# Mutating a nanobody against a Pseudomonas Ig-like protein

The target is an Ig-like domain-containing protein from Pseudomonas.

Target sequence: MMKIRAMAYVLFALTLPMLCTPVQAATWQICRMQLRILDVLKQPYPQLQARIEKVSPASPTVECPEEGTTMTFTPETPDYQSTLPRRQWPRKGQSAQVNYRYLDGVCKGDGNSYACRIKHYPLGGQ

Starting nanobody, numbered sequentially: QVQLVESGGGSVQAGGSLRLSCAASGSTSDIRYMAWFRQAPGKGREGVAVISKSTYIADAVKGRFTISQDNAKNTLYLQMNSLKPEDTAMYYCAARVRTRPYTKYFSASSYDYWGQGTQVTVSS

Here is the predicted structure of the unmutated complex.
Amino acid sequence: MMKIRAMAYVLFALTLPMLCTPVQAATWQICRMQLRILDVLKQPYPQLQARIEKVSPASPTVECPEEGTTMTFTPETPDYQSTLPRRQWPRKGQSAQVNYRYLDGVCKGDGNSYACRIKHYPLGGQ
Amino acid sequence: QVQLVESGGGSVQAGGSLRLSCAASGSTSDIRYMAWFRQAPGKGREGVAVISKSTYIADAVKGRFTISQDNAKNTLYLQMNSLKPEDTAMYYCAARVRTRPYTKYFSASSYDYWGQGTQVTVSS
């Protein structure tokens, strides 16, 4: 009479979480942001801390980080394929442009579907 | 805690100009940014222009409308040039006080205080 519970736990533990896949058309939502670098944080991993000085949403419906607030992020190459090498990071007091972008989708995990957002922080070349 | 009163609406022929004003009173030091919205009959409110440290102008009116403010008088302005019949709407002043990590600058839901509106009518 106890074999069913033990088998159920084993079967559940062997199920792989489903990959997060965006279901939206391949259209990134973009906010071009002008930043002032406040600090380079080292813990728990290297990140830039910046004040957002100007935000330019690419369309009226884009949700952007709010102008006048502070954000932390790991900067990426302009093609957002990799982390920007550390020696190329802007320094404290410098201005930088980030072409912040996101894609909303549906992710699956633990047998459930949920809304998710994929975000990137590519530095601009200008 | 913030009160907004619009003025300067009226009727004008296509190609004409109007300047809208919005007087802010109350806890005006708490305002983070302000905006103009418009609503044509049977349509939702549409963001027109936003001002904070920068200005943001909707594509439909870019090059024709300018947003500005006079902080000494707590007054927001919308200068409307080259008016078209499709600009006919009730125009609303709005203010954002709350801070959030993310915002949709042209979404009405991002604004905490609203004026009663002023009518702009553009005849052909």

All effects described here are computed from the interfaces of predicted structures, and neither structures nor outcomes are measured.

## R32Y

Arg32, in the binder's CDR1 loop, forms a salt bridge with target Glu66 and a hydrogen bond to the backbone of target Glu67. Can tyrosine take its place?

Prediction: The mutant ranks far worse, and no reliable binding arrangement emerges. Tyrosine has no positive charge to offer Glu66, a likely cause. Arg32 stays.

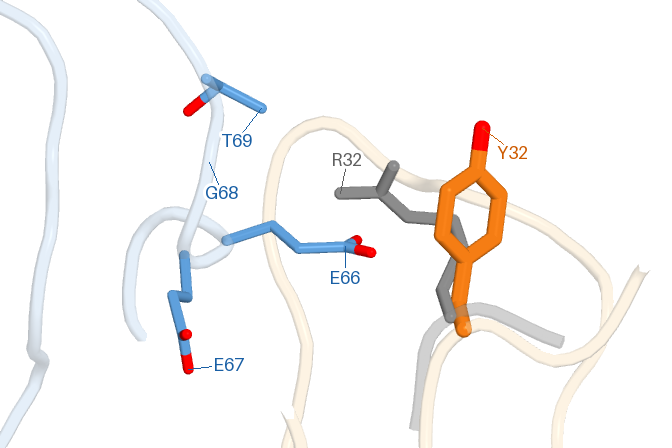
R32Y, with the old side chain gray, the new one orange, and target Glu66 through Thr69 blue. Each close-up shows one of several predicted models, with close polar atoms joined by dashes; the text follows the consensus of the predictions, so the two can differ.

## K104I

Lys104, in the binder's CDR3, rests against target Glu63. What happens when a branched hydrocarbon replaces it?

Prediction: Predicted affinity rises, and K104I enters the working design. Ile104 spans target Thr61, Val62 and Glu63, suggesting that nonpolar contact matters more here than charge. Other contacts rearrange: binder Tyr105 gains packing and a backbone hydrogen bond with target Pro60, while binder Ser52 and Tyr102 lose hydrogen bonds.

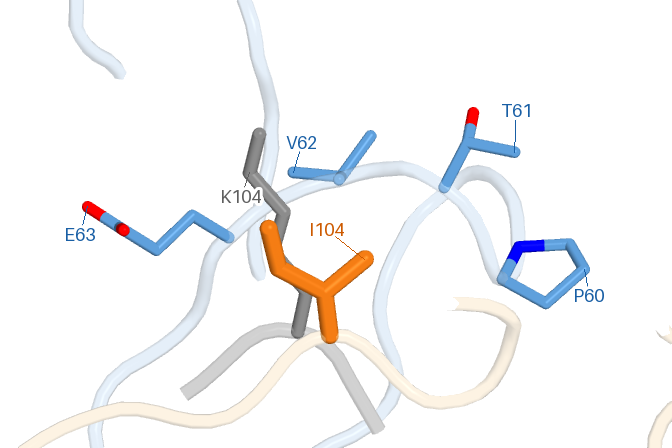
K104I beside target Pro60 through Glu63.

## I104W

Binder Ile104 now lies along target Thr61, Val62 and Glu63. How does a much larger hydrophobic residue fare there?

Prediction: Tryptophan is predicted to be very harmful, leaving the binder's placement uncertain. Its rigid double ring is probably too bulky for this stretch, and isoleucine remains.

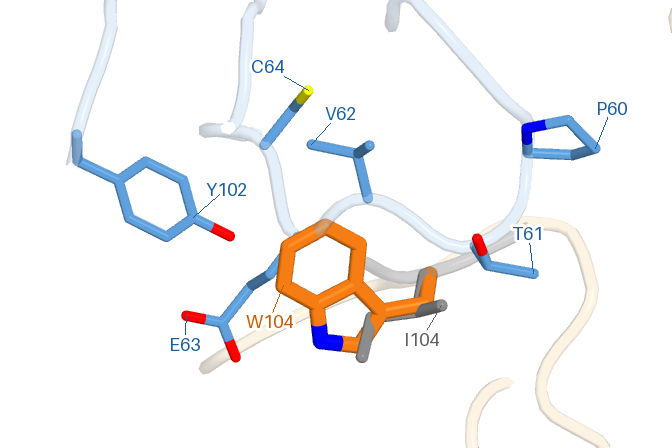
I104W laid onto the earlier design's pose, near target Pro60 through Cys64.

## T99W

Thr99, in the binder's CDR3, only grazes target Glu66 and Thr69. What does tryptophan do at this fringe position?

Prediction: It is predicted to destabilize the complex severely, so Thr99 stays. Trp99 makes the same faint contacts, which leave the loss unexplained.

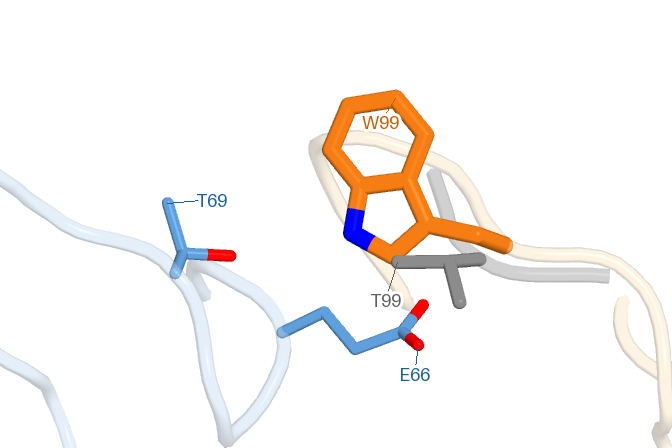
T99W with target Glu66 and Thr69.

## K53H

Lys53, in the binder's CDR2, hydrogen-bonds to the backbone of target Glu53 and leans on target Glu67. What follows from swapping in histidine?

Prediction: The mutation is predicted to improve binding and joins the working design. His53 sits against target Lys54 and hydrogen-bonds to Glu67. A compact, mostly neutral ring may suit a site flanked by both charges better than lysine does.

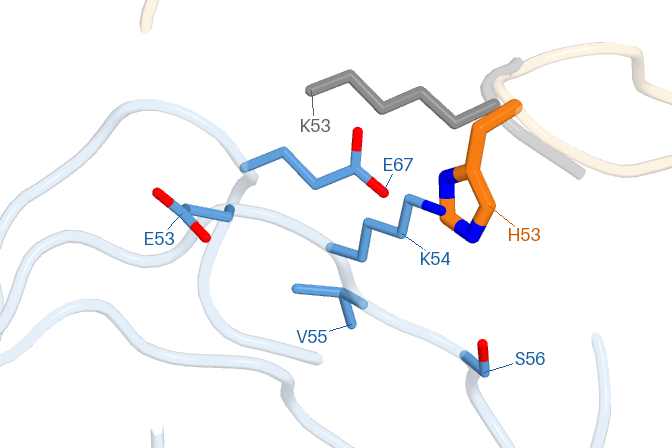
K53H among target Glu53 through Ser56 and Glu67.

## R32Y alongside K53H and K104I

Binder Arg32 lies against target Glu66, retaining its salt bridge and its bond to the Glu67 backbone. How does tyrosine fare in this new background?

Prediction: Predicted affinity falls sharply, and arginine is kept. The binder shifts, and Tyr32 hardly reaches Glu66. Losses in both backgrounds point to arginine's charge and hydrogen bonding as an anchor.

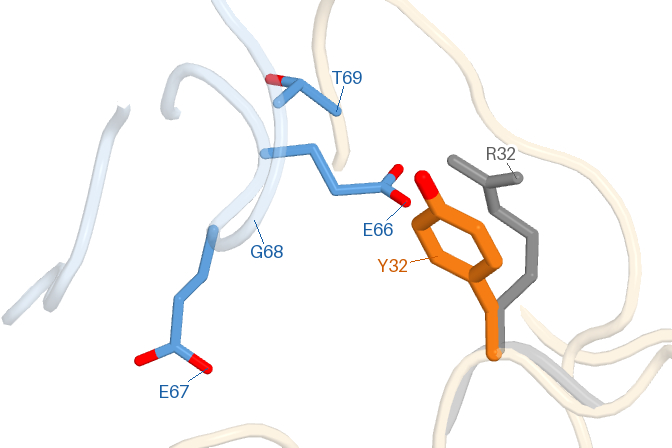
R32Y near target Glu66 through Thr69, with the old binder laid onto the new pose.

## Y33D

Tyr33, in the binder's CDR1, makes only glancing contact with target Glu66. Does a change to aspartate matter?

Prediction: The mutant ranks far worse and is dropped. No dependable complex is modelled, plausibly because the new negative charge repels Glu66, though losing the ring could also unsettle the binder's loops.

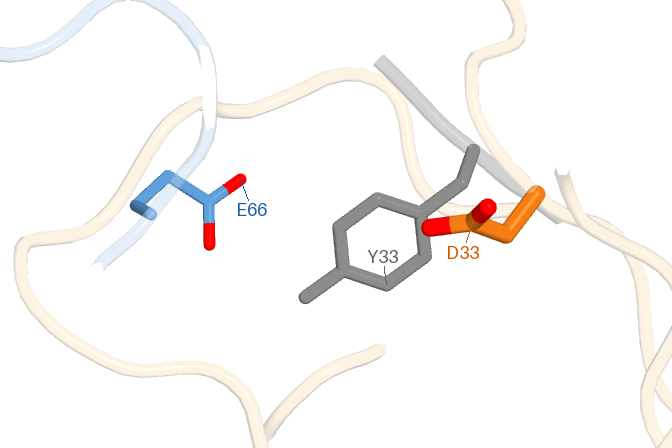
Y33D next to target Glu66.

## F106N

Phe106, in the binder's CDR3, covers target Pro60 and Thr61, and its backbone hydrogen-bonds to that of Pro60. What if it becomes a small, polar asparagine?

Prediction: This is predicted to impair binding greatly, so Phe106 stays. Asn106 keeps only the packing against Pro60, the binder moves, and its His53 loses target Lys54 and Glu67. The phenyl ring may help set the whole binder's orientation.

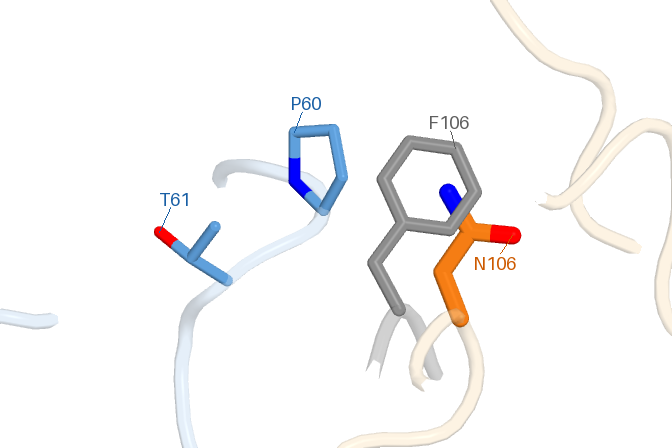
F106N beside target Pro60 and Thr61.

## Y56L

Tyr56, in the binder's CDR2, lies against target Pro57 and Pro60. Can leucine do the same job?

Prediction: Computed affinity falls steeply, and tyrosine is retained. Leu56 reaches only Pro57. Amid other rearrangements, binder Tyr105 loses its Pro57 contact and its backbone bond to Pro60. Spanning both prolines seems to take a broad aromatic face.

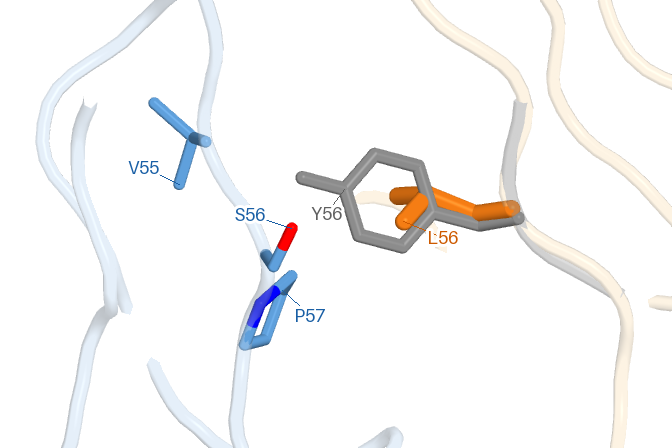
Y56L near target Val55, Ser56 and Pro57, with the old binder laid onto the new pose.

## F106H

Binder Phe106 presents its ring to target Pro60 and Thr61. Is histidine's ring a substitute?

Prediction: Histidine is predicted to be very harmful and is not adopted. The binder cannot be placed with confidence, perhaps because a smaller, more polar ring is a poor partner for proline's hydrocarbon surface.

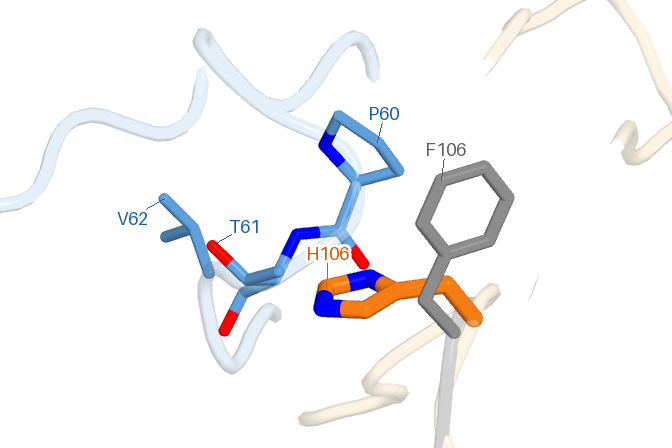
F106H laid onto the earlier design's pose, by target Pro60, Thr61 and Val62.

## Y102W

Tyr102, in the binder's CDR3, stretches over target Glu63, Cys64 and Pro65. What does a larger aromatic side chain bring?

Prediction: The mutant ranks worse, leaving Tyr102 in place. Trp102 touches the same residues, so its bulk finds no new partner, but the contacts do not explain the decline.

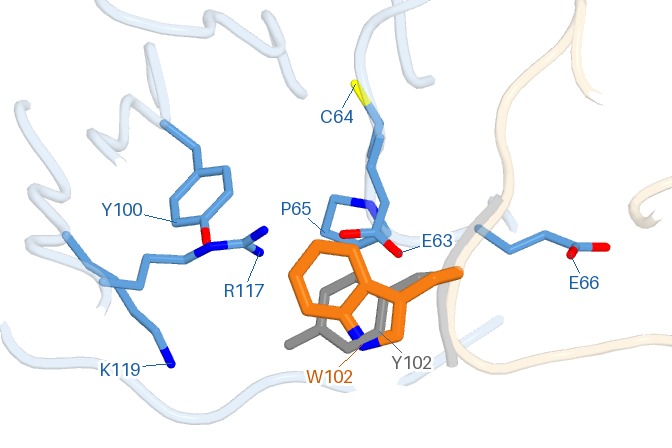
Y102W with target Glu63 through Glu66, Tyr100, Arg117 and Lys119.

## P101G

Pro101, in the binder's CDR3, shares a backbone-to-backbone hydrogen bond with target Glu66. What happens when rigid proline gives way to flexible glycine?

Prediction: Glycine is predicted to stabilize the complex and is carried forward. The same hydrogen bond persists, so the gain may come from backbone freedom or reduced bulk letting the loop settle.

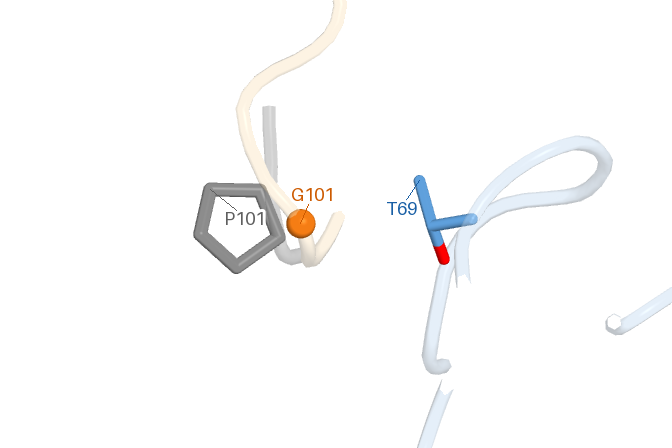
P101G near target Thr69.

## F106W

Binder Phe106 still contacts target Pro60 and Thr61, with a backbone bond to Pro60. How does enlarging it to tryptophan turn out?

Prediction: Modelled affinity falls a long way, and phenylalanine stays. Trp106 preserves all these interactions, so the contacts offer no explanation.

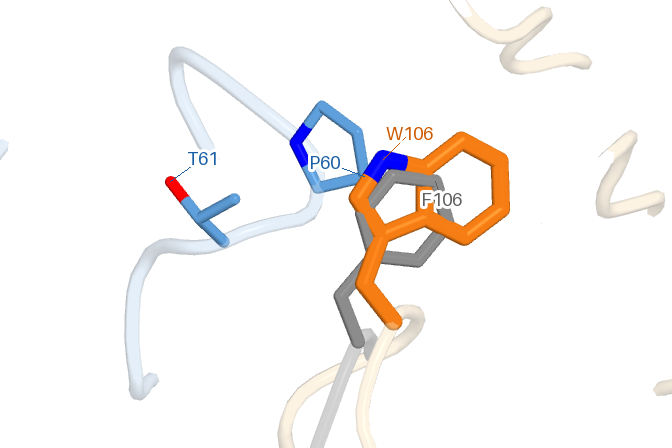
F106W beside target Pro60 and Thr61.

## F106Y

Tyrosine adds just a hydroxyl to binder Phe106, where it meets target Pro60 and Thr61. What difference does that make?

Prediction: The mutant ranks far worse and is set aside. Tyr106 still touches Pro60 but loses the backbone bond and the Thr61 contact. Elsewhere, hydrogen bonds to target Val55, Pro57 and Glu66 disappear as others form with Glu67. Accommodating the hydroxyl may disturb the wider fit.

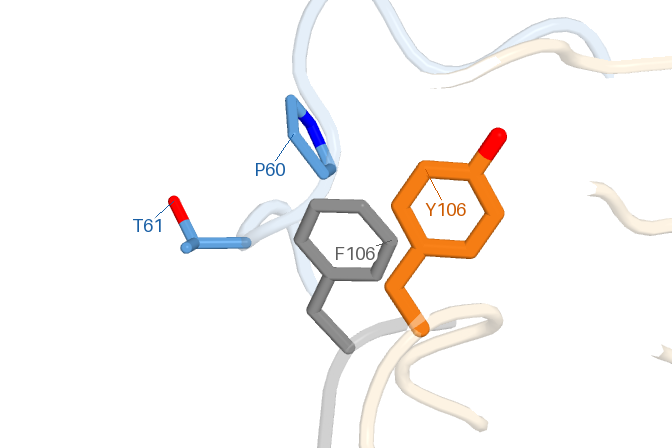
F106Y beside target Pro60 and Thr61.

## Y105F

Tyr105, in the binder's CDR3, nestles against target Pro57 and Pro60, bonding backbone to backbone with the latter. What if its hydroxyl is removed?

Prediction: The mutation is predicted to be harmful, so Tyr105 remains. Phe105 keeps those contacts, and binder Thr99 and Gly101 even gain hydrogen bonds to target Glu66. The hydroxyl's apparent value is not visible in the contacts.

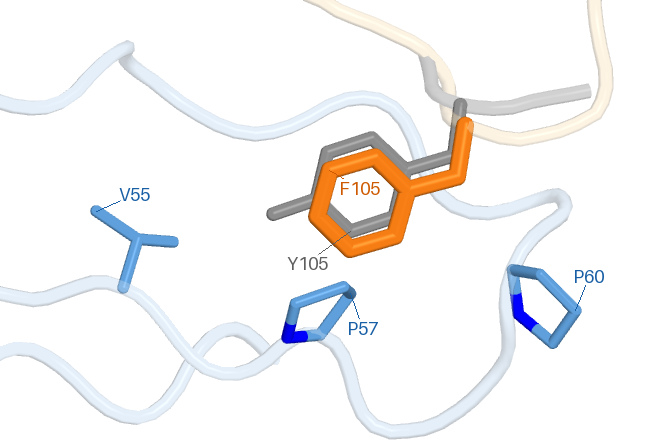
Y105F with target Val55, Pro57 and Pro60.

## Y56W

Binder Tyr56 spans target Pro57 and Pro60 and now hydrogen-bonds to the Pro57 backbone. How does tryptophan compare?

Prediction: It is predicted to be harmless, ranking about the same, and the working design keeps tyrosine. Trp56 preserves these interactions, and both it and binder His53 gain contact with target Ser56. Either ring apparently supplies the flat face and hydrogen-bond donor that leucine lacks.

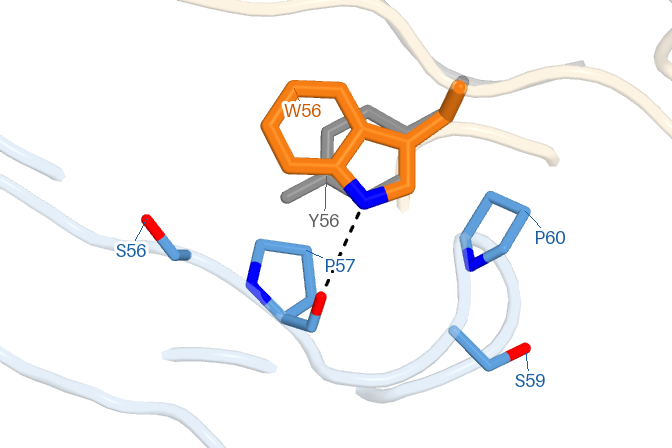
Y56W among target Ser56, Pro57, Ser59 and Pro60.

## G101V

Binder Gly101 meets target Glu66 through a hydrogen bond between their backbones. What does adding valine's side chain do?

Prediction: Predicted affinity falls, and glycine stays. Val101 retains the bond. Valine and proline are both bulkier and more constrained than glycine, which may be why each ranks below it.

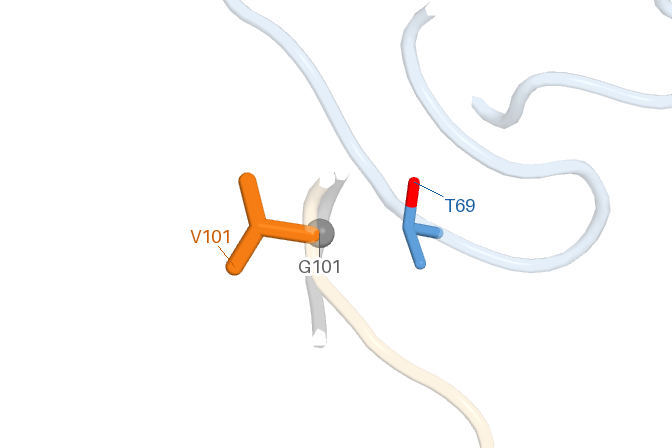
G101V near target Thr69.

## K53H, P101G and K104I together

The best design carries these three mutations and ranks far better than the start, with a confidently predicted interface.

Final sequence: QVQLVESGGGSVQAGGSLRLSCAASGSTSDIRYMAWFRQAPGKGREGVAVISHSTYIADAVKGRFTISQDNAKNTLYLQMNSLKPEDTAMYYCAARVRTRGYTIYFSASSYDYWGQGTQVTVSS

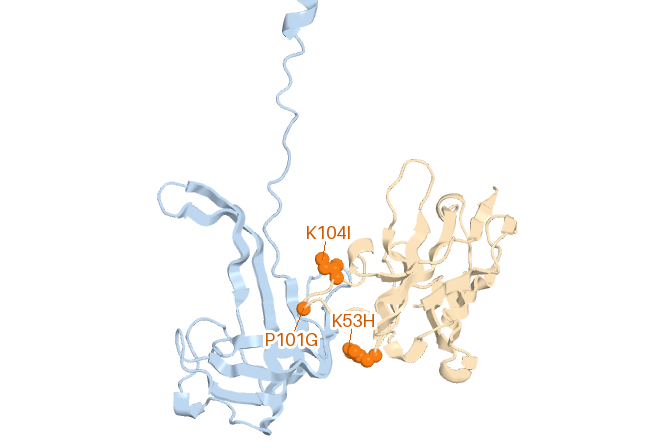
The whole final complex, with the target pale blue, the binder pale orange, and side chains that differ from the start as orange spheres.

## What does this target want from a binder?

The predictions favor positive charge facing target Glu66, supplied by binder Arg32 and the untested Arg96. Nearby, binder Arg100 and Gly101 bond through their backbones to Glu66, as binder Thr103 does to target Cys64, with glycine preferred at 101.

Around target Pro57 and Pro60, they favor particular aromatic residues on the binder: tyrosine or tryptophan at 56, tyrosine at 105 and phenylalanine at 106. Nonpolar Ile104 suits target Thr61 through Glu63, binder Tyr102 covers target Glu63 through Pro65, and compact, polar His53 bridges target Lys54 and Glu67.

The predictions argue against trading away the charge at binder position 32, placing aspartate at 33 or leucine at 56, and replacing Phe106 even with a close relative. They also discourage extra bulk in CDR3, where tryptophan ranks worse at 99, 102, 104 and 106.